Side-chain changes in a nanobody designed against an IS110 family transposase

The target was an IS110 family transposase from Snodgrassella communis, or possibly one domain of it. The site comprised one face of a helix, the strand region beside it and adjoining loops.

Target sequence: MTYVGIDVSKKTLDCCVLDADNEVYLKVQNSQGGYDELMSLLVLYDDVHVCLEATGSYWQSLVEFLAANDVRVSVENPAKIHYFAKASMLRMKSDKRDALLIADYCKAMVKRPRLLLWH

Starting nanobody, 116 residues: EVQLVESGGGQVETGGSLRLSCQASGSTSSILQNAWFRQRPGKEREFVATILVSTGSTTYGSSVKGRFTISRDNAKSTVYLQMNSLKPEDTAVYYCYARVGIVKSWGQGTQVTVSS

Predicted starting complex, target first:
């Protein structure tokens, strides 16, 4: 299982891919073009689980795209990720650290994907 | 089936450039995607760049974006990695990758060493 943390902003996605103990960072636009770039990376791996936090509304188009491409997605409670950071004594001072934190949370804590589908 | 052979590795000074090549043979017309990965000393293999054959669309890892360029000569079934503004942290074994549907093929790797 390759875990991916995505820190979603209005204009950009900051992505961290955990493949074994490696950290691969990618920054793309929060748009269809950026989603296609992300997907071209994700297909390089055999089994992918993407996590992001349910903050604001800028993540919804990404989740729809990932679901349409049969990518496992979990939308997680920001409070749980924050508590995990405190319990893990992680420093939260950079954008790369945020995406890494979300990926680490996904790997350690998420047992079942939480998919938010809009009808 | 596809076989991949990398070349163009070597030693270079910080700030220098190298161009890696990857020659494909076998069922090369079936290749959907090429990529470069690298393994830095003491690290696992990590993504560097990828190119989709059908569209020419490219994607780069954040640590190399703006410095490295992946390209492909479709007629020769050869993929390239142009590496500019090299840094000591770019020292690694670089691996060529090809995807044919769900089948993934890897080259043997070529060493790149960037000296300070």
């Amino acid at each position: 299982m390759t875990y991916v943390g995505i820190d979603v902003s209005k204009k950009t996605l900051d992505c961290c891919v955990l493949d074994a103990d490696n950290e691969v960072y990618l920054k793309v636009q929060n748009s269809q073009g950026g989603y296609d770039e992300l997907m071209s990376l994700l297909v390089l791996y055999d089994d992918v689980h993407v996590c992001l936090e349910a903050t604001g509304s800028y993540w919804q188009s990404l989740v729809e795209f990932l679901a349409a491409n049969d990518v496992r997605v979990s939308v997680e409670n920001p409070a749980k990720i924050h508590y995990f950071a405190k319990a893990s004594m992680l420093r939260m001072k950079s954008d790369k650290r945020d995406a890494l934190l979300i990926a680490d949370y996904c790997k350690a804590m998420v047992k079942r994907p939480r998919l938010l589908l809009w009808h | 089936e596809v076989q991949l052979v990398e070349s163009g590795g070597g030693q270079v000074e910080t700030g220098g450039s190298l161009r890696l090549s990857c020659q494909a043979s076998g069922s090369t017309s079936s290749i959907l995607q090429n990529a470069w990965f690298r393994q830095r000393p003491g690290k696992e293999r990590e993504f560097v760049a990828t190119i989709l054959v059908s569209t020419g669309s490219t994607t780069y890892g954040s640590s190399v974006k703006g410095r490295f360029t992946i390209s492909r000569d479709n007629a020769k079934s050869t993929v390239y990695l142009q590496m500019n503004s090299l840094k000591p942290e770019d020292t690694a074994v670089y691996y060529c990758y090809a995807r044919v549907g769900i089948v993934k093929s890897w080259g043997q790797g070529t060493q790149v060493t960037v000296s300070s």

Both chains were numbered sequentially, without an antibody numbering scheme. All structures and effects were computed predictions, and none was confirmed by experiment. Each candidate was made from, and compared with, the best design up to that point, called the reference. All changes were in the binder.

In the starting design, the binder's CDR2 lay against target Glu37 and Ser40, and framework residues covered target Val24, Leu41 and Leu44. CDR3 reached the end of the helix and target Asp46.

The first candidate changed Thr50 to Val in CDR2, where the threonine packed against target Ser40. It was strongly disfavored by the calculation, and no reliable binding pose emerged. Valine has nearly the shape of threonine, so the hydroxyl may have mattered, although it made no evident hydrogen bond to the target.

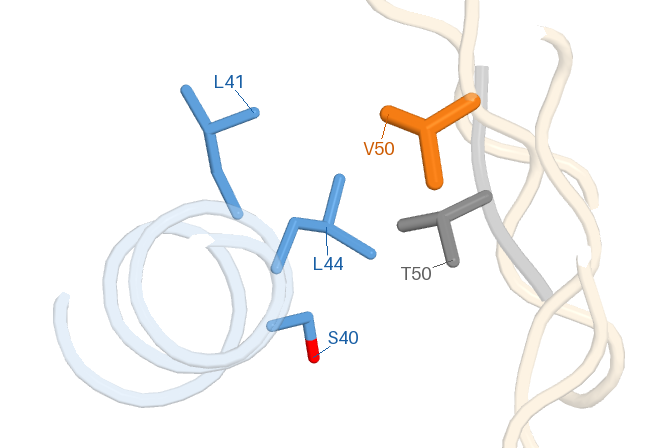
Thr50 to Val near target Ser40, Leu41 and Leu44, with the old side chain in gray, the new one in orange and target residues in blue. In every panel, a dashed line is a polar contact in that particular model; the discussion ignores those that don't recur across predictions.

Leu52, another CDR2 residue resting on target Ser40, was changed to Thr. The score was essentially unmoved. The shorter side chain only grazed Ser40, and the pose shifted. Contacts gained at target Glu23 and Tyr45 may have offset packing lost at Ala20, Leu26 and Leu44.

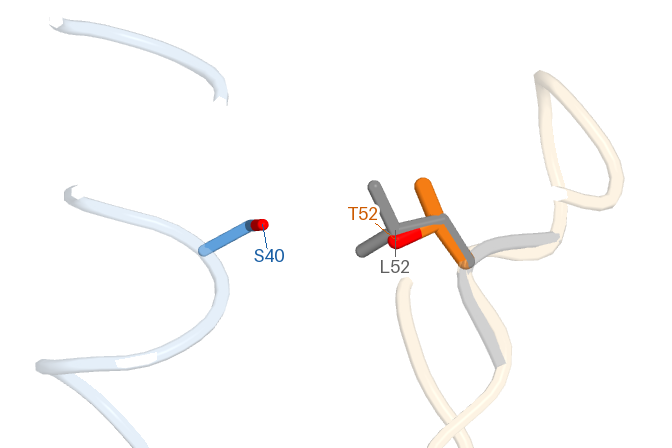
Leu52 to Thr beside target Ser40, with the old binder superimposed on the new pose.

The same leucine was next changed to Gln, and this candidate was level with the reference by the score. Glutamine kept the packing on target Ser40, while binder Lys43 gained a salt bridge to target Asp21 and some packing was lost elsewhere. Position 52 apparently did not require a hydrophobic side chain.

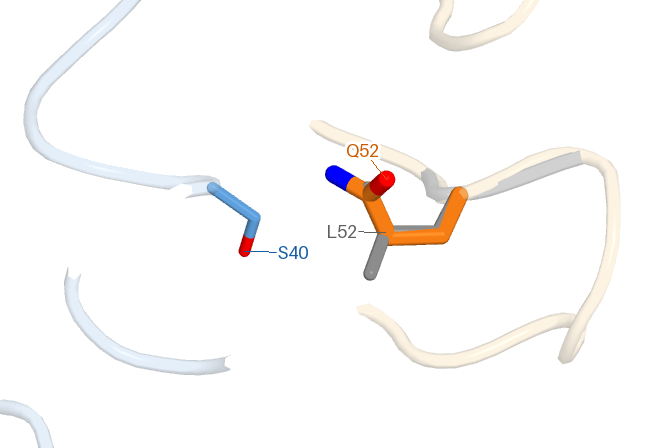
Leu52 to Gln beside target Ser40, with the old binder superimposed on the new pose.

In CDR3, Arg99 made only glancing contact with target Val43 and was changed to Phe. The result was far inferior by the score, with no dependable pose. So light a contact did not explain the loss; the arginine may have supported the loop's shape or complemented the acidic target surface.

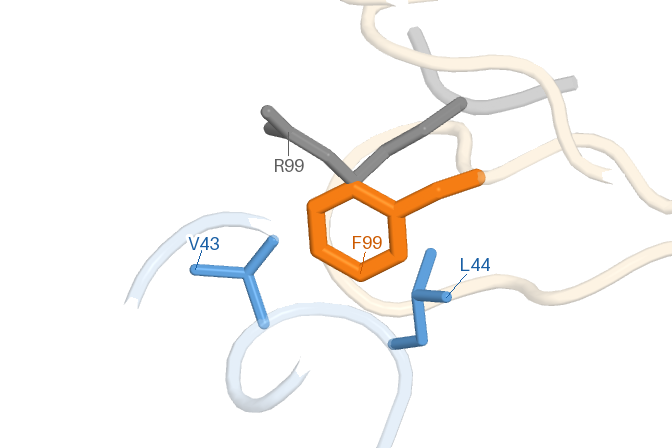
Arg99 to Phe near target Val43 and Leu44.

Lys104 to Arg altered a CDR3 residue that hydrogen-bonded to the backbone of target Leu44 and formed a salt bridge with Asp46. The calculation favored this change, and the candidate became the reference. Arginine kept both interactions, packed on Asp46 and added hydrogen bonds to the backbone of Val43 and Tyr45. Its broad guanidinium group probably suited the carbonyls at the helix end better than lysine's single amine. Binder Tyr97 also gained a hydrogen bond to the Leu44 backbone.

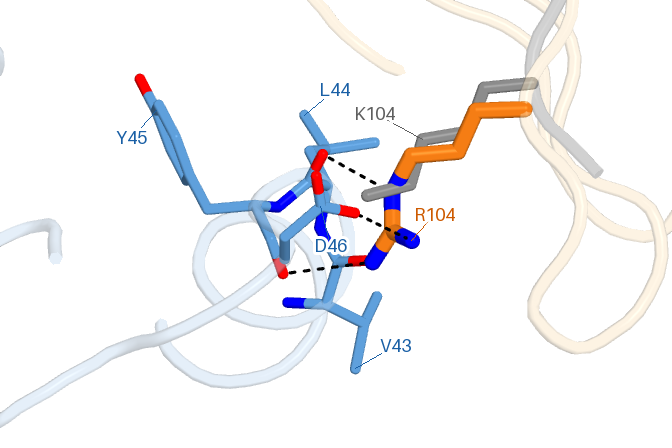
Lys104 to Arg with target Val43, Leu44, Tyr45 and Asp46.

The next candidate combined Thr58 to Arg with Tyr97 to Trp. Thr58 had brushed target Glu37, and Tyr97 had packed on target Leu44 and bonded to its backbone. Together, the changes were neither favored nor disfavored. Arg58 found no stable partner, and Trp97 kept the packing without the hydrogen bond. The pose shifted, gaining contacts at target Asp19 and Asp21 and losing some at Leu44 and Tyr45. The two effects could not be separated.

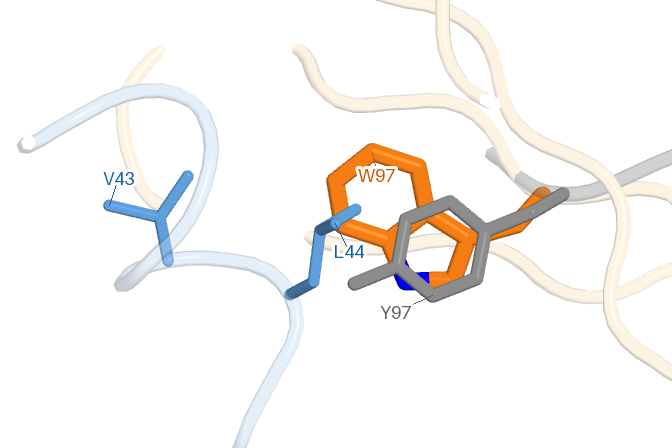
Tyr97 to Trp near target Val43 and Leu44.

Thr50 to Asn was paired with Leu52 to Asn. Both original residues packed on target Ser40, and in this reference Thr50 also reached Leu44. The pair was heavily disfavored by the calculation and gave no credible pose. Two short amides may have fitted poorly against the helix, but neither could be singled out.

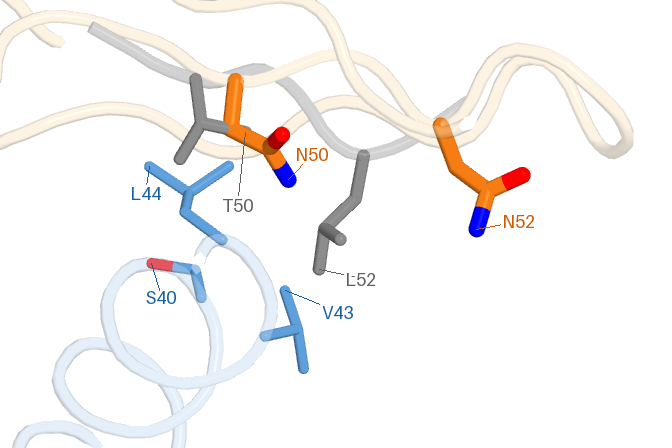
Thr50 to Asn and Leu52 to Asn near target Ser40, Val43 and Leu44.

Arg99, which now packed against target Val43, was changed to Lys. By the score, the candidate was greatly inferior. Lysine retained both the positive charge and the Val43 contact, so neither was sufficient. The contacts left the loss unexplained, though it suggested a need for arginine's particular shape or hydrogen bonding.

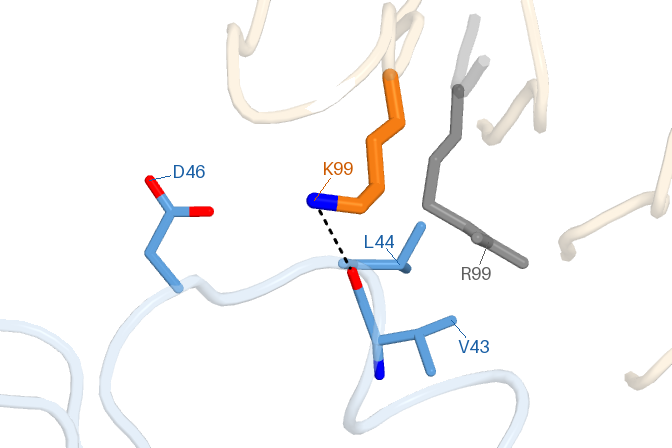
Arg99 to Lys near target Val43, Leu44 and Asp46.

Ile102, a CDR3 residue without persistent target contact, was changed to Ser. The calculation disfavored it. Serine likewise stayed clear of the target, and a backbone hydrogen bond from binder Arg45 to target Asn22 disappeared. Any effect was presumably indirect.

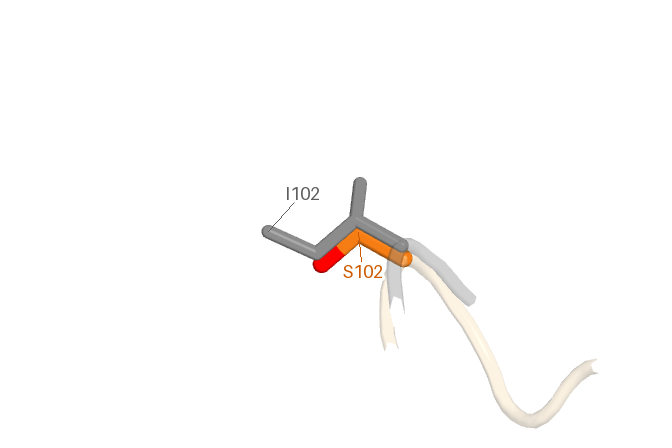
Ile102 to Ser, with the old binder superimposed on the new pose and no target residue near enough to draw.

Tyr97 to Phe removed the hydroxyl from a residue that packed on target Leu44 and bonded to its backbone. This candidate proved inferior by the score. The ring still packed, but the hydrogen bond was gone, as were other binder contacts with target Tyr25, Leu44 and Tyr45. The hydroxyl may have helped, although the earlier Trp97 candidate, which also carried Arg58, had lost the same bond without a net penalty.

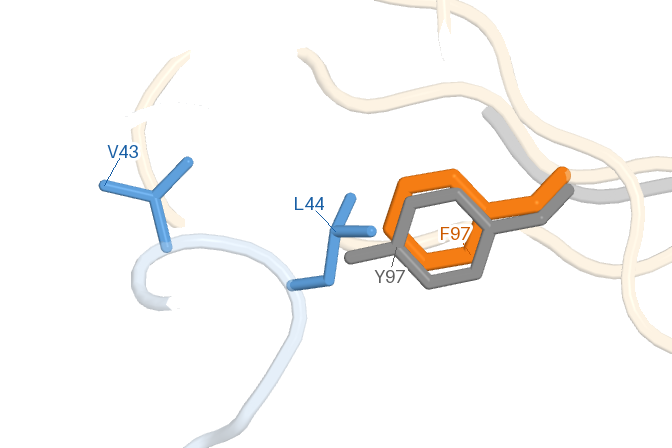
Tyr97 to Phe near target Val43 and Leu44.

Thr50 to Val was then combined with Thr59 to Arg. Thr50 lay on target Ser40 and Leu44, while Thr59 packed on Leu26 and Glu37 and hydrogen-bonded to Ser40. The combination was far inferior by the score and yielded no reliable pose. Val50 alone had done the same in the starting design, so little could be inferred about Arg59.

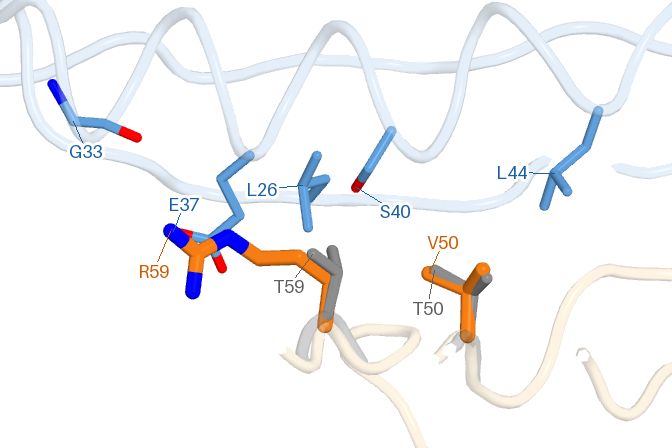
Thr59 to Arg and Thr50 to Val, superimposed on the earlier design's pose, with target Leu26, Glu37, Ser40 and Leu44.

Thr59 to Ile replaced the same partner of target Leu26, Glu37 and Ser40. This candidate was superior by the score and was carried forward with Arg104 as the reference. Isoleucine gave up the Ser40 hydrogen bond and the Glu37 contact and packed on Leu26 and Leu41. These leucines form a hydrophobic patch between strand and helix, which a larger nonpolar side chain probably covered better. Binder Ser62 gained hydrogen bonds to the target Glu23 backbone, while some packing on Leu44 was lost.

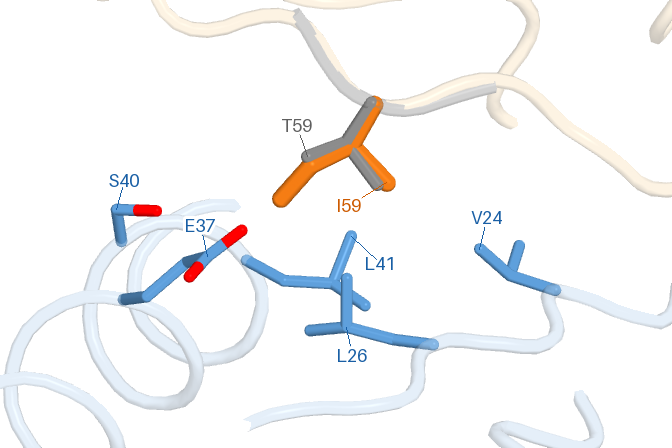
Thr59 to Ile with target Val24, Leu26, Glu37, Ser40 and Leu41, the old binder superimposed on the new pose.

Ser57 to Lys was tested together with Arg104 to Phe. Ser57 had skimmed target Glu37, and Arg104 had engaged Asp46 and the backbone of Val43 and Tyr45. The pair was disfavored by the calculation. Lys57 formed a salt bridge with Glu37, but Phe104 made no lasting contact. Losing arginine's polar interactions plausibly outweighed the new bridge, although the changes were not isolated.

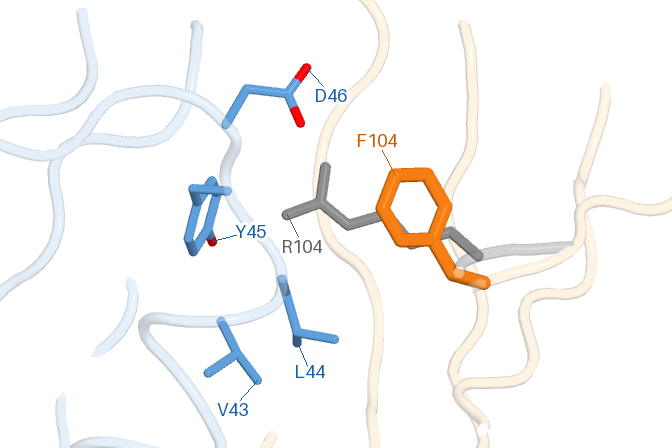
Arg104 to Phe near target Val43, Leu44, Tyr45 and Asp46.

Ile59, packed between target Leu26 and Leu41, was changed to Ser. The calculation disfavored this by a wide margin, and no trustworthy pose was found. Serine was probably too small and polar to cover the leucines. The order of isoleucine, then threonine, then serine was consistent with a preference for nonpolar bulk.

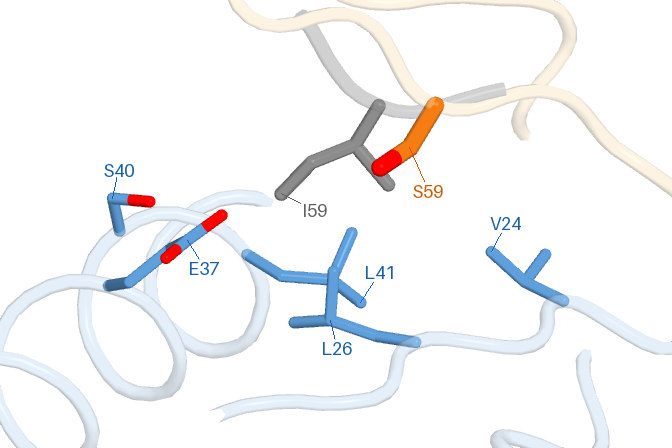
Ile59 to Ser with target Val24, Leu26, Glu37, Ser40 and Leu41.

Leu52 to Asn was examined alone, again replacing a contact with target Ser40. It was inferior by the score, and the asparagine did not touch the target consistently. Polarity alone was an unlikely cause, since Gln and Thr had been tolerated in the starting design. Those two had kept at least some contact with Ser40, which may have been the difference.

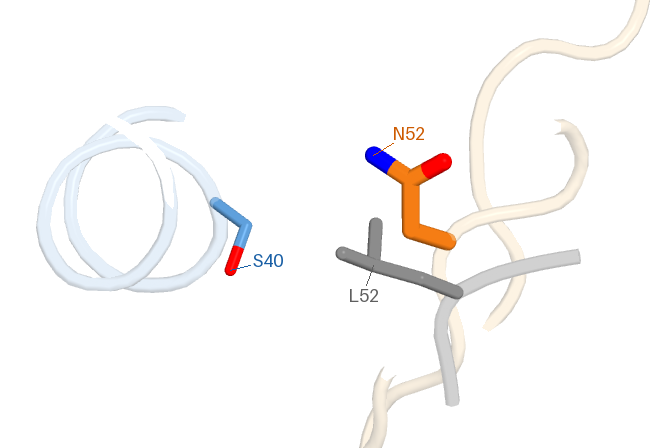
Leu52 to Asn beside target Ser40.

Another candidate joined Gln33 to Ser, in CDR1, with Arg99 to Trp. Gln33 had hydrogen-bonded to the backbone of target Ser40, and Arg99 had packed on Val43. The calculation strongly disfavored the pair and produced no convincing pose. This agreed with the other replacements of Arg99, but left the contribution of Ser33 unknown.

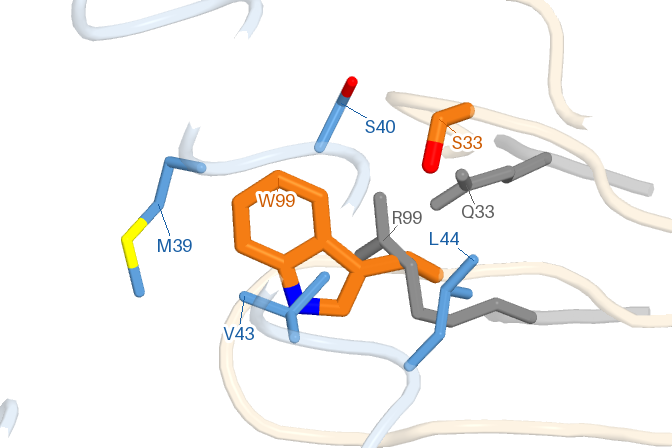
Arg99 to Trp and Gln33 to Ser near target Met39, Ser40, Val43 and Leu44.

Thr58 to Glu was combined with Ile102 to Ser; neither original residue was in stable contact with the target. The candidate was superior by the score and became the reference, retaining Ile59 and Arg104. The new side chains also made no sustained contact, but neighboring binder Ser57 gained a hydrogen bond to target Glu37. A small adjustment of CDR2 may have been responsible. Ser102 alone had been disfavored in an earlier reference, but Glu58 was never tested alone, so neither could be credited.

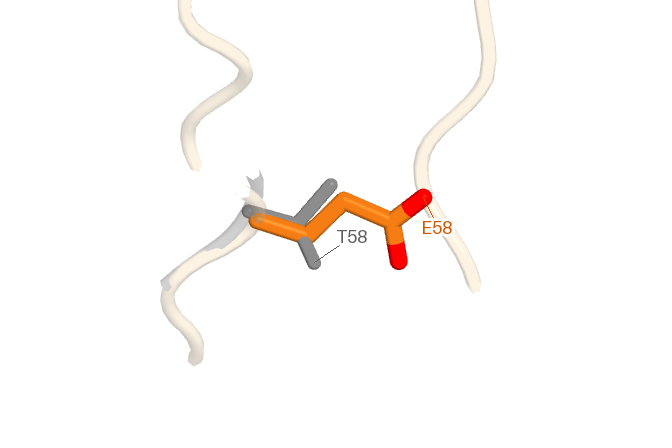
Thr58 to Glu, with no target residue near enough to draw.

Arg104 to Tyr replaced the residue that bridged to target Asp46 and bonded to the backbone of Val43 and Tyr45. By the score, it was inferior to the reference. Tyrosine scarcely reached Asp46, and contacts elsewhere were rearranged. As with phenylalanine, a neutral ring apparently could not substitute for a positively charged hydrogen-bond donor.

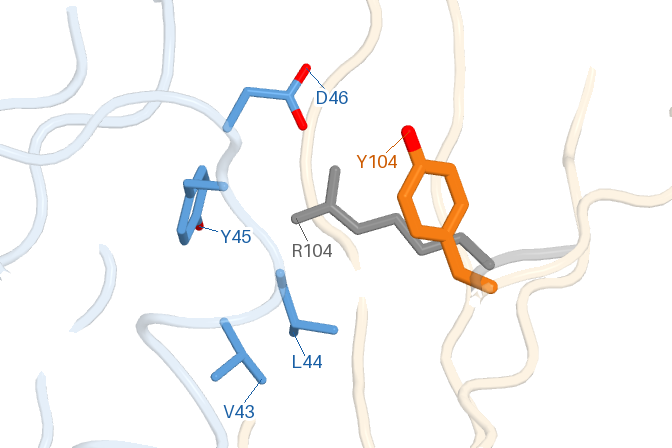
Arg104 to Tyr near target Val43, Leu44, Tyr45 and Asp46.

The best design overall carried Thr58 to Glu, Thr59 to Ile, Ile102 to Ser and Lys104 to Arg. It was far superior to the start by the score, and its interface was predicted with confidence.

Final sequence: EVQLVESGGGQVETGGSLRLSCQASGSTSSILQNAWFRQRPGKEREFVATILVSTGSEIYGSSVKGRFTISRDNAKSTVYLQMNSLKPEDTAVYYCYARVGSVRSWGQGTQVTVSS

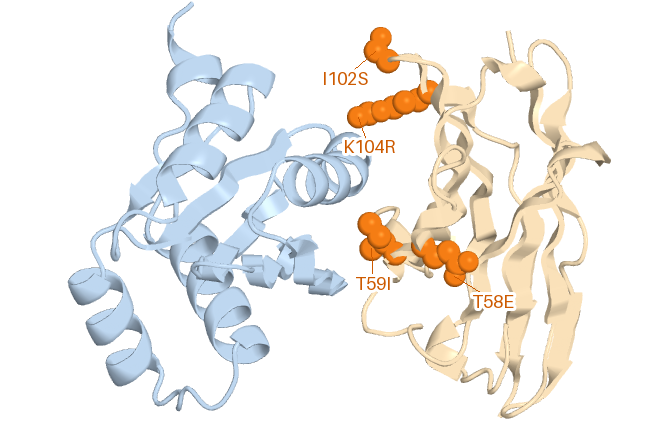
The final complex, with the target in pale blue, the binder in pale orange and side chains that differ from the start as orange spheres.

For this target, the predictions favored a hydrophobic center with polar contacts around it. Binder Ile59 covered target Leu26 and Leu41, Phe47 lay on Val24, Leu41 and Leu44, and Thr50 and Tyr97 packed on Leu44. At the helix end, arginine was preferred at position 104, where it engaged target Asp46 and the nearby backbone. Arginine was also preferred at position 99, beside target Val43, for reasons the contacts did not reveal. Position 52 accepted Leu, Gln or Thr beside target Ser40. Further polar contacts ran from binder Gln33, Lys43, Ser57 and Ser62 to target Ser40, Asp21, Glu37 and Glu23, respectively, though their individual value was not established.

The predictions argued against replacing Thr50 or Arg99, even with close chemical relatives. They also disfavored serine at 59, asparagine at 52, phenylalanine at 97 and aromatic rings at 104. Glu58 and Ser102 were supported only as a pair.